Designing a minibinder against the ribosomal protein bS6c

The target is bS6c, a small ribosomal subunit protein from the diatom Phaeodactylum tricornutum; the sequence used may be one domain of it. The binder is a minibinder of 78 residues. Every structure and every outcome described here is computed, and none has been measured at the bench.

Target sequence: MPLLRKYEIMILLTEEFNDSELKTWVFNYAKNLRKFSVCDISVISRGKHNLAYPIETKMKGNYIQLNFSSMPKYITNFSKTLKMDSNVLRFLVFNKQL

Starting design: GEVEMEEDKDGNFYLTGTDPKAVIKVVKERRKQKLKEAKSPKEKEDILKRYGIQFAYLFILFASDKDAKKLYNLFLNQ

This is the structural model for those sequences.
Amino acid sequence: MPLLRKYEIMILLTEEFNDSELKTWVFNYAKNLRKFSVCDISVISRGKHNLAYPIETKMKGNYIQLNFSSMPKYITNFSKTLKMDSNVLRFLVFNKQL
Amino acid sequence: GEVEMEEDKDGNFYLTGTDPKAVIKVVKERRKQKLKEAKSPKEKEDILKRYGIQFAYLFILFASDKDAKKLYNLFLNQ
Repeated sequence: MPLLRKYEIMILLTEEFNDSELKTWVFNYAKNLRKFSVCDISVISRGKHNLAYPIETKMKGNYIQLNFSSMPKYITNFSKTLKMDSNVLRFLVFNKQL
Repeated sequence: GEVEMEEDKDGNFYLTGTDPKAVIKVVKERRKQKLKEAKSPKEKEDILKRYGIQFAYLFILFASDKDAKKLYNLFLNQ
């Protein structure tokens, strides 16, 4: 029986995205998650914010919160996708353990 | 036990926990310890940069807009 865990991923995306590009990026990433039987996907835009210090010369970034349930074994794959994407500046993975 | 924290070479955090305040406390304590162990001003600056962005994420996840600004400013001024 597969064990599903609740995850929240906060993703900092390049300030260069307009709203349309941001929506497209999110749609494609969620589509990738669905390939791994992820469920209860929800996405929250937390807006564009100034950074405390520049990352790769960027002074702002788009904060996206992604909530979903997944087997833990797939989290490494999701993280690798983020690491390899040049539009992703930083991310944080939070496993909500109860 | 209840809070686990890993960081990768690129400054991304992987956190496990049930209580957001306990998670933030563990991340704060690890930053404090790394700053104590730092041997140069450059190393201290790198630690502050790595941890500053990650604290912003935690505060946005767990706090209202007012609380997030307050907590974020506290980490900038430590």

The starting design sits against the edge of the target's sheet. Its second strand, Asn12 to Gly17, pairs with the target strand running from Phe91 to Gln97, mostly through backbone hydrogen bonds. Phe13 and Leu15 rest on the target's Leu92, while Tyr14 touches Ser79, Phe91 and Val93. The binder's second helix crosses nearby, with Tyr57, Ile60 and Leu61 over a greasy patch around the target's Met10 and Tyr63. At the rim, the binder's Asp8 forms a salt bridge with the target's Lys83. Each trial changes the running best, and its mutations are kept only if the variant is predicted to bind better.

Trial 1 combines D8Y, N12P and F62E. Asp8 holds the salt bridge to Lys83, Asn12 hydrogen-bonds to the backbone of Phe91 and packs against it, and Phe62 packs on Phe94. If these mutations are introduced into the binder, binding is predicted to weaken, so the start remains the running best. The model can't place this variant reliably, so its new contacts are unknown. One likely factor is the charged Glu62 replacing a greasy side chain beside Phe94.

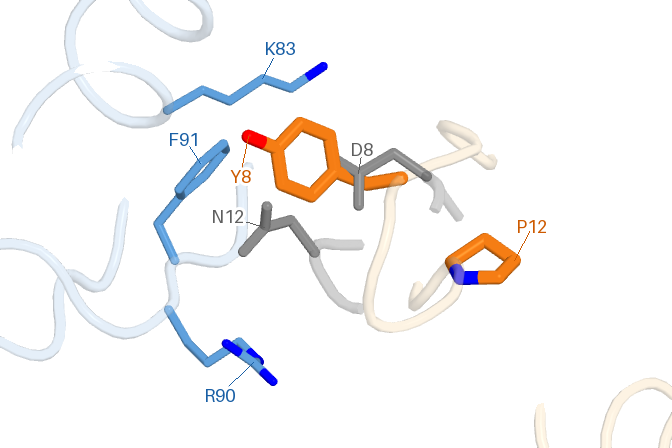
Close-up of D8Y and N12P laid onto the earlier design's pose, with old side chains gray, new ones orange and the target's Lys83, Arg90 and Phe91 blue. Only one of the repeated predictions is pictured each time, with dashes for its possible hydrogen bonds; the description keeps to bonds found in a majority of the models.

Trial 2 brings L48E, K49E and L76Q. Lys49 packs on the target's Tyr53 and hydrogen-bonds to it through its own backbone; Leu48 and Leu76 only graze Tyr53 and Ala52. In silico, the variant's affinity declines relative to the running best, and none of the three is kept. No dependable pose comes with it, and the earlier contacts don't single out a cause.

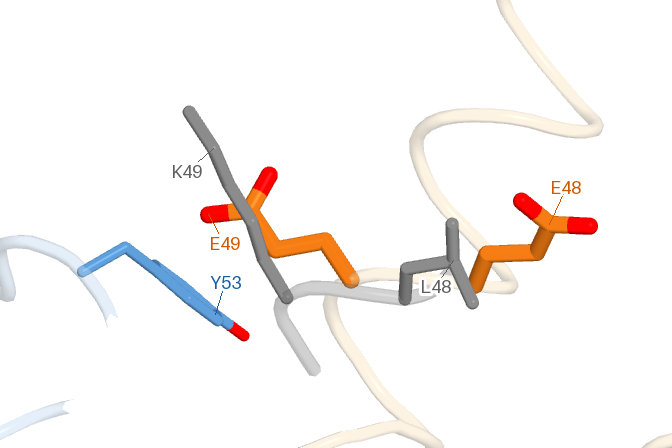
Close-up of K49E and L48E near the target's Tyr53.

Trial 3 returns to two of the first trial's positions and tests D8E, N12F and F62H. The old residues make the contacts described there: Asp8 with Lys83, Asn12 with Phe91, Phe62 with Phe94. The predicted outcome for engagement of the target is a loss, and the start stands. The new contacts can't be read with confidence. Glu8 keeps the negative charge, so charge alone can't account for the result; the more polar His62 may again suit Phe94 less well.

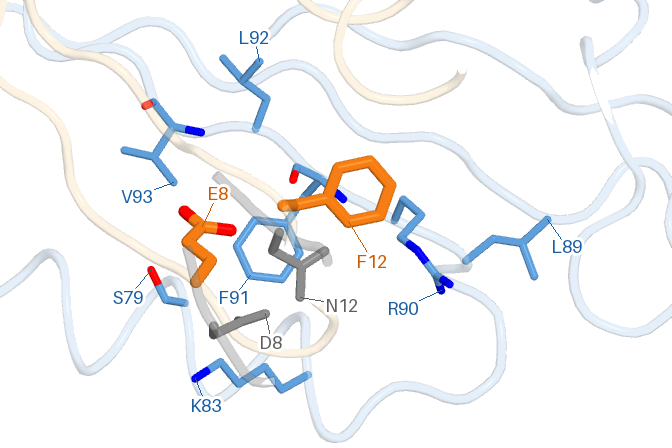
Close-up of N12F and D8E laid onto the earlier design's pose, with target residues including Lys83, Phe91 and Leu92.

Trial 4 turns to the pairing strand with F13L and L15W, plus L76Y on the third helix. Phe13 and Leu15 both pack on Leu92 and share backbone hydrogen bonds with the target strand, while Leu76 lightly touches Ala52. If the three go in together, binding is predicted to weaken, and they are dropped. The variant's pose is uncertain. Perhaps the much larger Trp15 fits poorly where Leu15 sat.

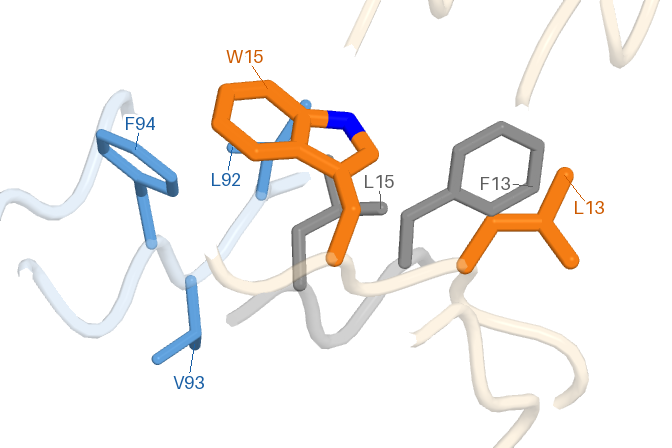
Close-up of L15W and F13L laid onto the earlier design's pose, with the target's Leu92, Val93 and Phe94.

Trial 5 pairs D8Y and K49E, both seen before, with F13H. They replace the salt bridge to Lys83, the packing on Tyr53 and the packing on Leu92. In silico, affinity again declines relative to the running best, and the design is unchanged. There is no trustworthy pose to examine. His13 is more polar and less greasy than phenylalanine, which probably suits Leu92 less.

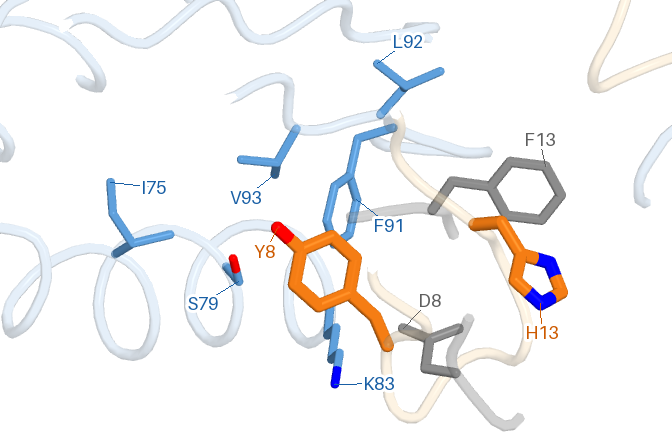
Close-up of D8Y and F13H laid onto the earlier design's pose, with target residues including Lys83, Phe91 and Leu92.

Trial 6 makes T18P, I60M and L61R. Thr18 packs on Gln97 and Leu98, Ile60 on Met10, Arg46 and Tyr63, and Leu61 on Met10 and Gln65. The predicted outcome for engagement is an improvement, and all three are carried forward. Arg61 now forms a salt bridge with the target's Glu8, though it also lies near the like-charged Arg46. Met60 packs on His49 and Tyr63, and Pro18 makes only light contact. Elsewhere, Leu15 and Pro20 gain Phe94 as Phe62 loses it, and Tyr57 gives up Arg90 and Phe91. The new charge pair is a plausible source of the gain, but the trial doesn't separate it from its companions.

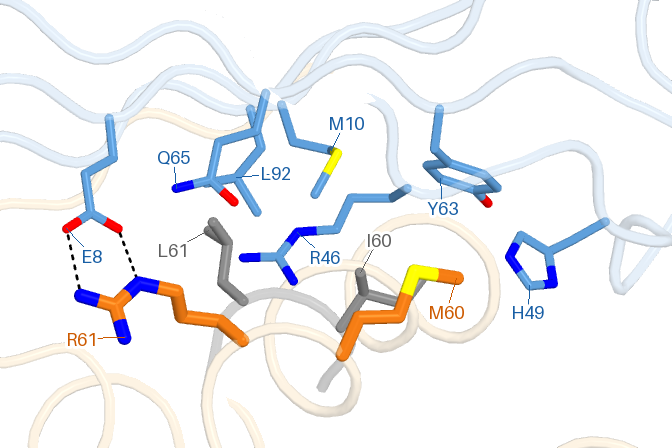
Close-up of L61R and I60M, with target residues including Glu8, Arg46, His49 and Tyr63.

Trial 7 applies L15D, V23I and Y72W to the new running best. Leu15 packs on Leu92 and Phe94 within the strand pairing, Val23 packs on Phe94, and Tyr72 hydrogen-bonds to the backbone of Asn50. If these are introduced, binding is predicted to weaken greatly, so they are left out. The pose can't be relied on. A charged Asp15 between two greasy target residues is a likely culprit.

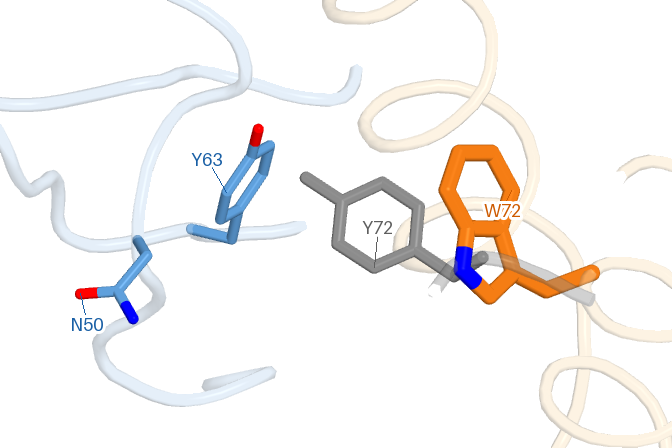
Close-up of Y72W laid onto the earlier design's pose, with the target's Asn50 and Tyr63.

Trial 8 tests Y14L, A56F and M60N. Tyr14 packs on Phe91 and Val93, Ala56 on Tyr63, and Met60 on His49 and Tyr63. In silico, the variant's affinity falls far below the running best, which stays in place. Its contacts are unresolved. Asn60 may cost greasy contact with Tyr63, and Leu14 lacks the aromatic ring that met Phe91.

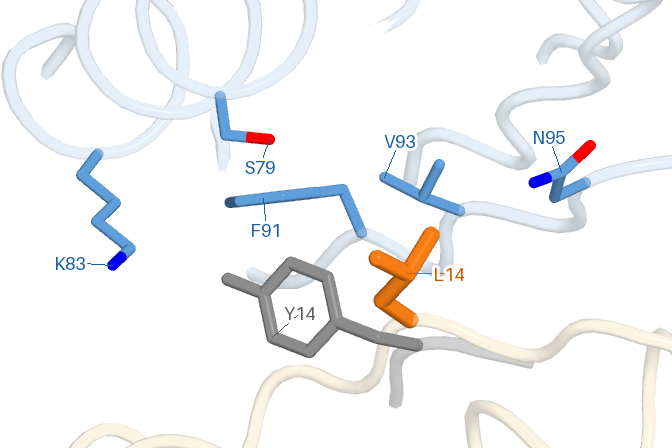
Close-up of Y14L, with target residues including Ser79, Phe91 and Val93.

Trial 9 introduces A56N, Y57I and F75W. Ala56 packs on Tyr63; Tyr57 packs on Met10 and Leu92 and hydrogen-bonds to Glu8; Phe75 has no steady contact with the target. The predicted outcome for engagement is a large improvement, and all three join the running best. Asn56 now hydrogen-bonds to Tyr63, and Ile57 keeps the greasy packing without the bond to Glu8. Trp75 still touches nothing steadily, and a few contacts from Leu15, Tyr72 and Leu76 disappear. The polar match at Tyr63 may help, but the contacts only partly explain so large a gain.

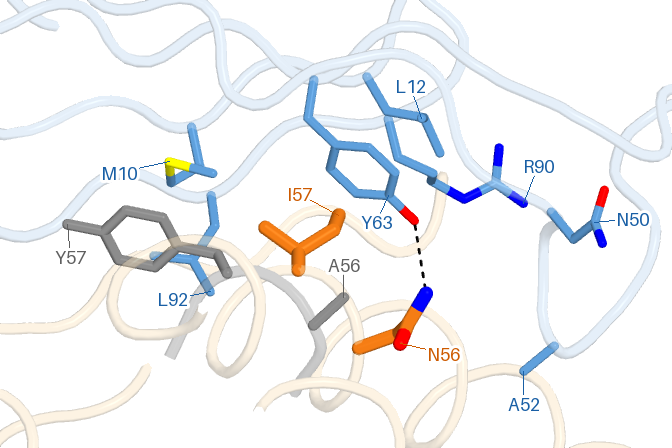
Close-up of Y57I and A56N, with target residues including Met10, Tyr63 and Leu92.

Trial 10 tries Y14L again, with G17Y and L71I. Tyr14 still packs on Phe91 and Val93, Gly17 shares backbone hydrogen bonds with Asn95 and Gln97, and Leu71 has no steady contact. If the set is introduced, binding is predicted to weaken greatly, and it is discarded. The model offers no firm placement. Tyr17 adds bulk where glycine has no side chain, which may disturb the pairing.

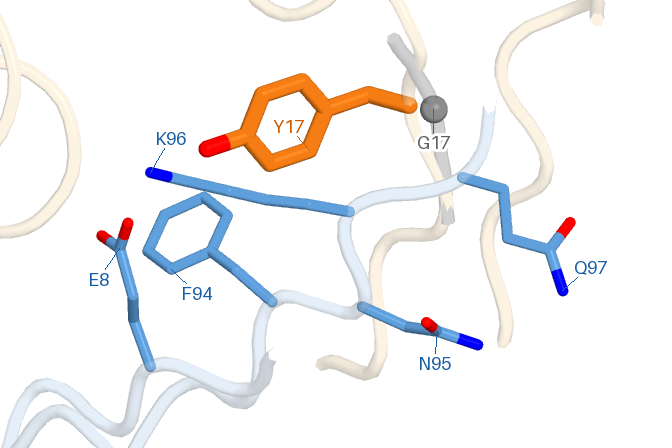
Close-up of G17Y, with target residues including Phe94, Asn95 and Gln97.

Trial 11 combines F13M, Y14L and N73D. Phe13 packs on Leu92, Tyr14 on Phe91 and Val93, and Asn73 touches nothing steadily. In silico, affinity drops far below the running best, which is retained. This time the pose is readable: Met13 keeps backbone bonds to the strand but loses Leu92, and Leu14 keeps only Val93. Gln54 also loses its contacts with Phe91 and Leu92, though Asn56 picks up Ala52. Losing two aromatic side chains probably thins the packing.

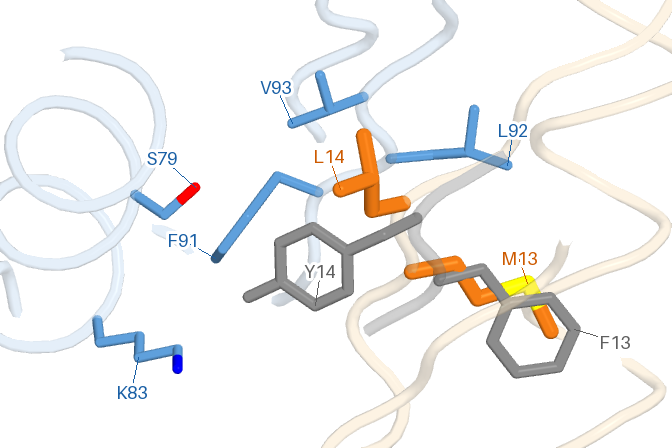
Close-up of F13M and Y14L, with target residues including Phe91, Leu92 and Val93.

Trial 12 sets G17Y and L71I beside D65E. Asp65 hydrogen-bonds to His49 and packs on it; Gly17 and Leu71 are as before. The predicted outcome for engagement is a large loss, and nothing is kept. Tyr17 packs on Phe94 and Lys96 but loses the backbone bond to Gln97. Glu65 no longer reaches His49 steadily, and Asn56 loses Tyr63. Since glutamate keeps the charge, the longer side chain may simply fit less well.

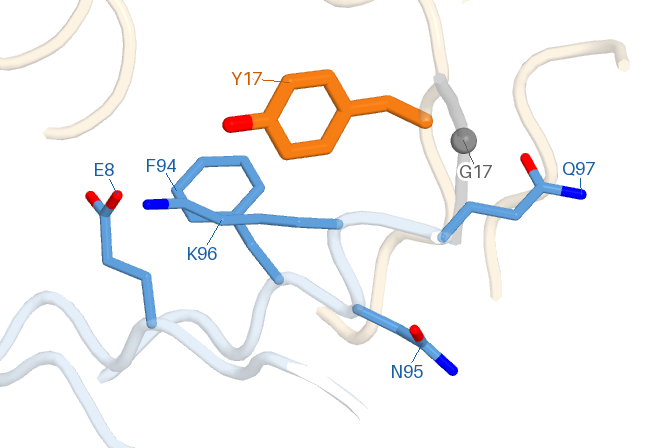
Close-up of G17Y, with target residues including Phe94, Asn95 and Lys96.

Trial 13 makes P18D, R61N and D65Q. Pro18 lightly touches the end of the target strand, Arg61 holds the salt bridge to Glu8, and Asp65 contacts His49. If these are introduced, binding is predicted to weaken greatly, so the running best is untouched. Asn61 still hydrogen-bonds to Glu8 and packs on Met10, but being neutral it can't form the salt bridge. Gln65 loses His49, and Asp18 barely meets Gln97.

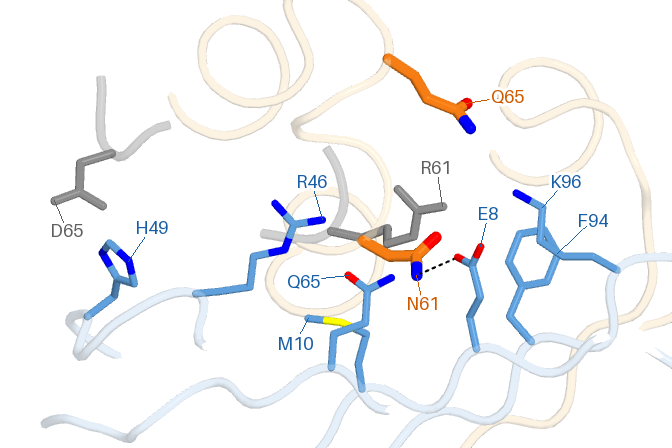
Close-up of R61N and D65Q, with target residues including Glu8, Arg46 and His49.

Trial 14 tests G1N, L15F and I53F. Gly1 brushes Gln97 and Leu98, Leu15 packs on Leu92, and Ile53 packs on Tyr53, Ile55 and Arg90. In silico, the variant's affinity is far below the running best, and the mutations are rejected. Phe15 keeps its backbone bonds and adds Phe94, yet Phe13 and Gln54 lose Leu92. Phe53 lets go of Tyr53, and Asn1 touches nothing steadily. The extra bulk may displace neighboring contacts.

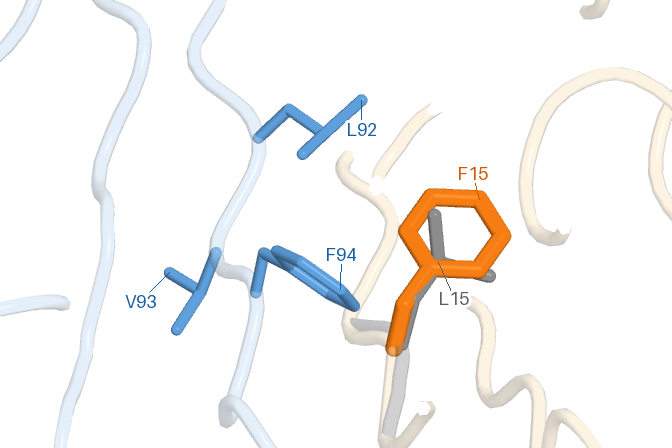
Close-up of L15F, with the target's Leu92, Val93 and Phe94.

Trial 15 brings Y14N, D19W and Y72V. Tyr14 packs on Phe91 and Val93, Asp19 grazes Phe94, and Tyr72 packs on Ala52. The predicted outcome for engagement is a large loss, and the running best holds. Asn14 keeps Val93 but not Phe91, perhaps because it lacks an aromatic ring. Trp19 gains Glu8 and Lys96, while Val72 loses Ala52 and Asn56 loses its bond to Tyr63.

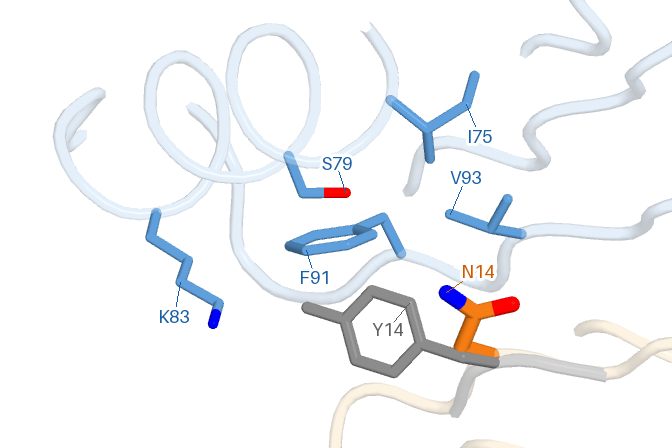
Close-up of Y14N, with target residues including Ser79, Phe91 and Val93.

Trial 16 applies D10Y, L48F and Q54E. Asp10 hydrogen-bonds to Arg90 through its backbone, Leu48 grazes Tyr53, and Gln54 hydrogen-bonds to the backbone of Phe91 and packs on Leu92. If these are introduced, binding is predicted to weaken greatly, and none is kept. Tyr10 packs on Lys83 but loses the bond to Arg90, Phe48 finds no steady contact, and Glu54 only skims Arg90 and Leu92. Replacing a neutral side chain with a charged one may explain the lost bond at Phe91.

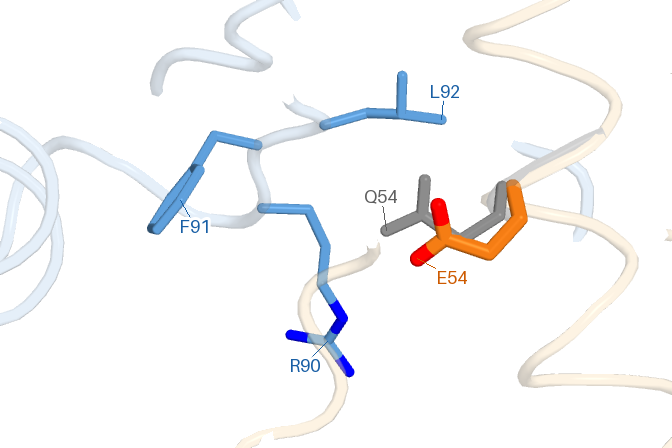
Close-up of Q54E, with the target's Arg90, Phe91 and Leu92.

That was the last trial, and the overall best is the design from trial 9. It carries T18P, I60M, L61R, A56N, Y57I and F75W, and is predicted to bind far better than the start.

Final design: GEVEMEEDKDGNFYLTGPDPKAVIKVVKERRKQKLKEAKSPKEKEDILKRYGIQFNILFMRFASDKDAKKLYNLWLNQ

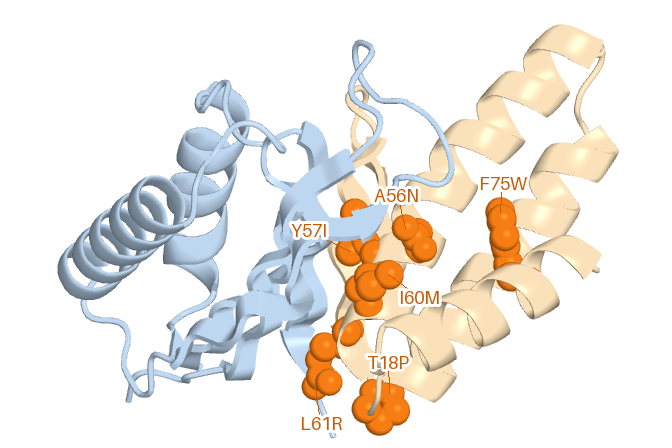
The whole final complex, with the target pale blue, the binder pale orange and the side chains that differ from the start shown as orange spheres.

What does this target want from a binder? The predictions favor a strand that pairs with Phe91 to Gln97, with greasy side chains at 13 and 15 over Leu92. Phenylalanine at 13 and leucine at 15 outlast every replacement tried, as does Tyr14 beside Phe91 and Val93. Gly17 is best left small. On the second helix, they favor Ile57 over Met10 and Leu92, Met60 by His49 and Tyr63, Asn56 bonded to Tyr63, and a positive Arg61 facing Glu8. Gln54 and Asp65 look worth keeping for Phe91 and His49, as does Asp8 for Lys83. What to avoid is charge against the greasy strand face, extra bulk at 15 or 17, and loss of the aromatic ring at 14. Because mutations always came in groups, these remain leanings, not proof about any single residue.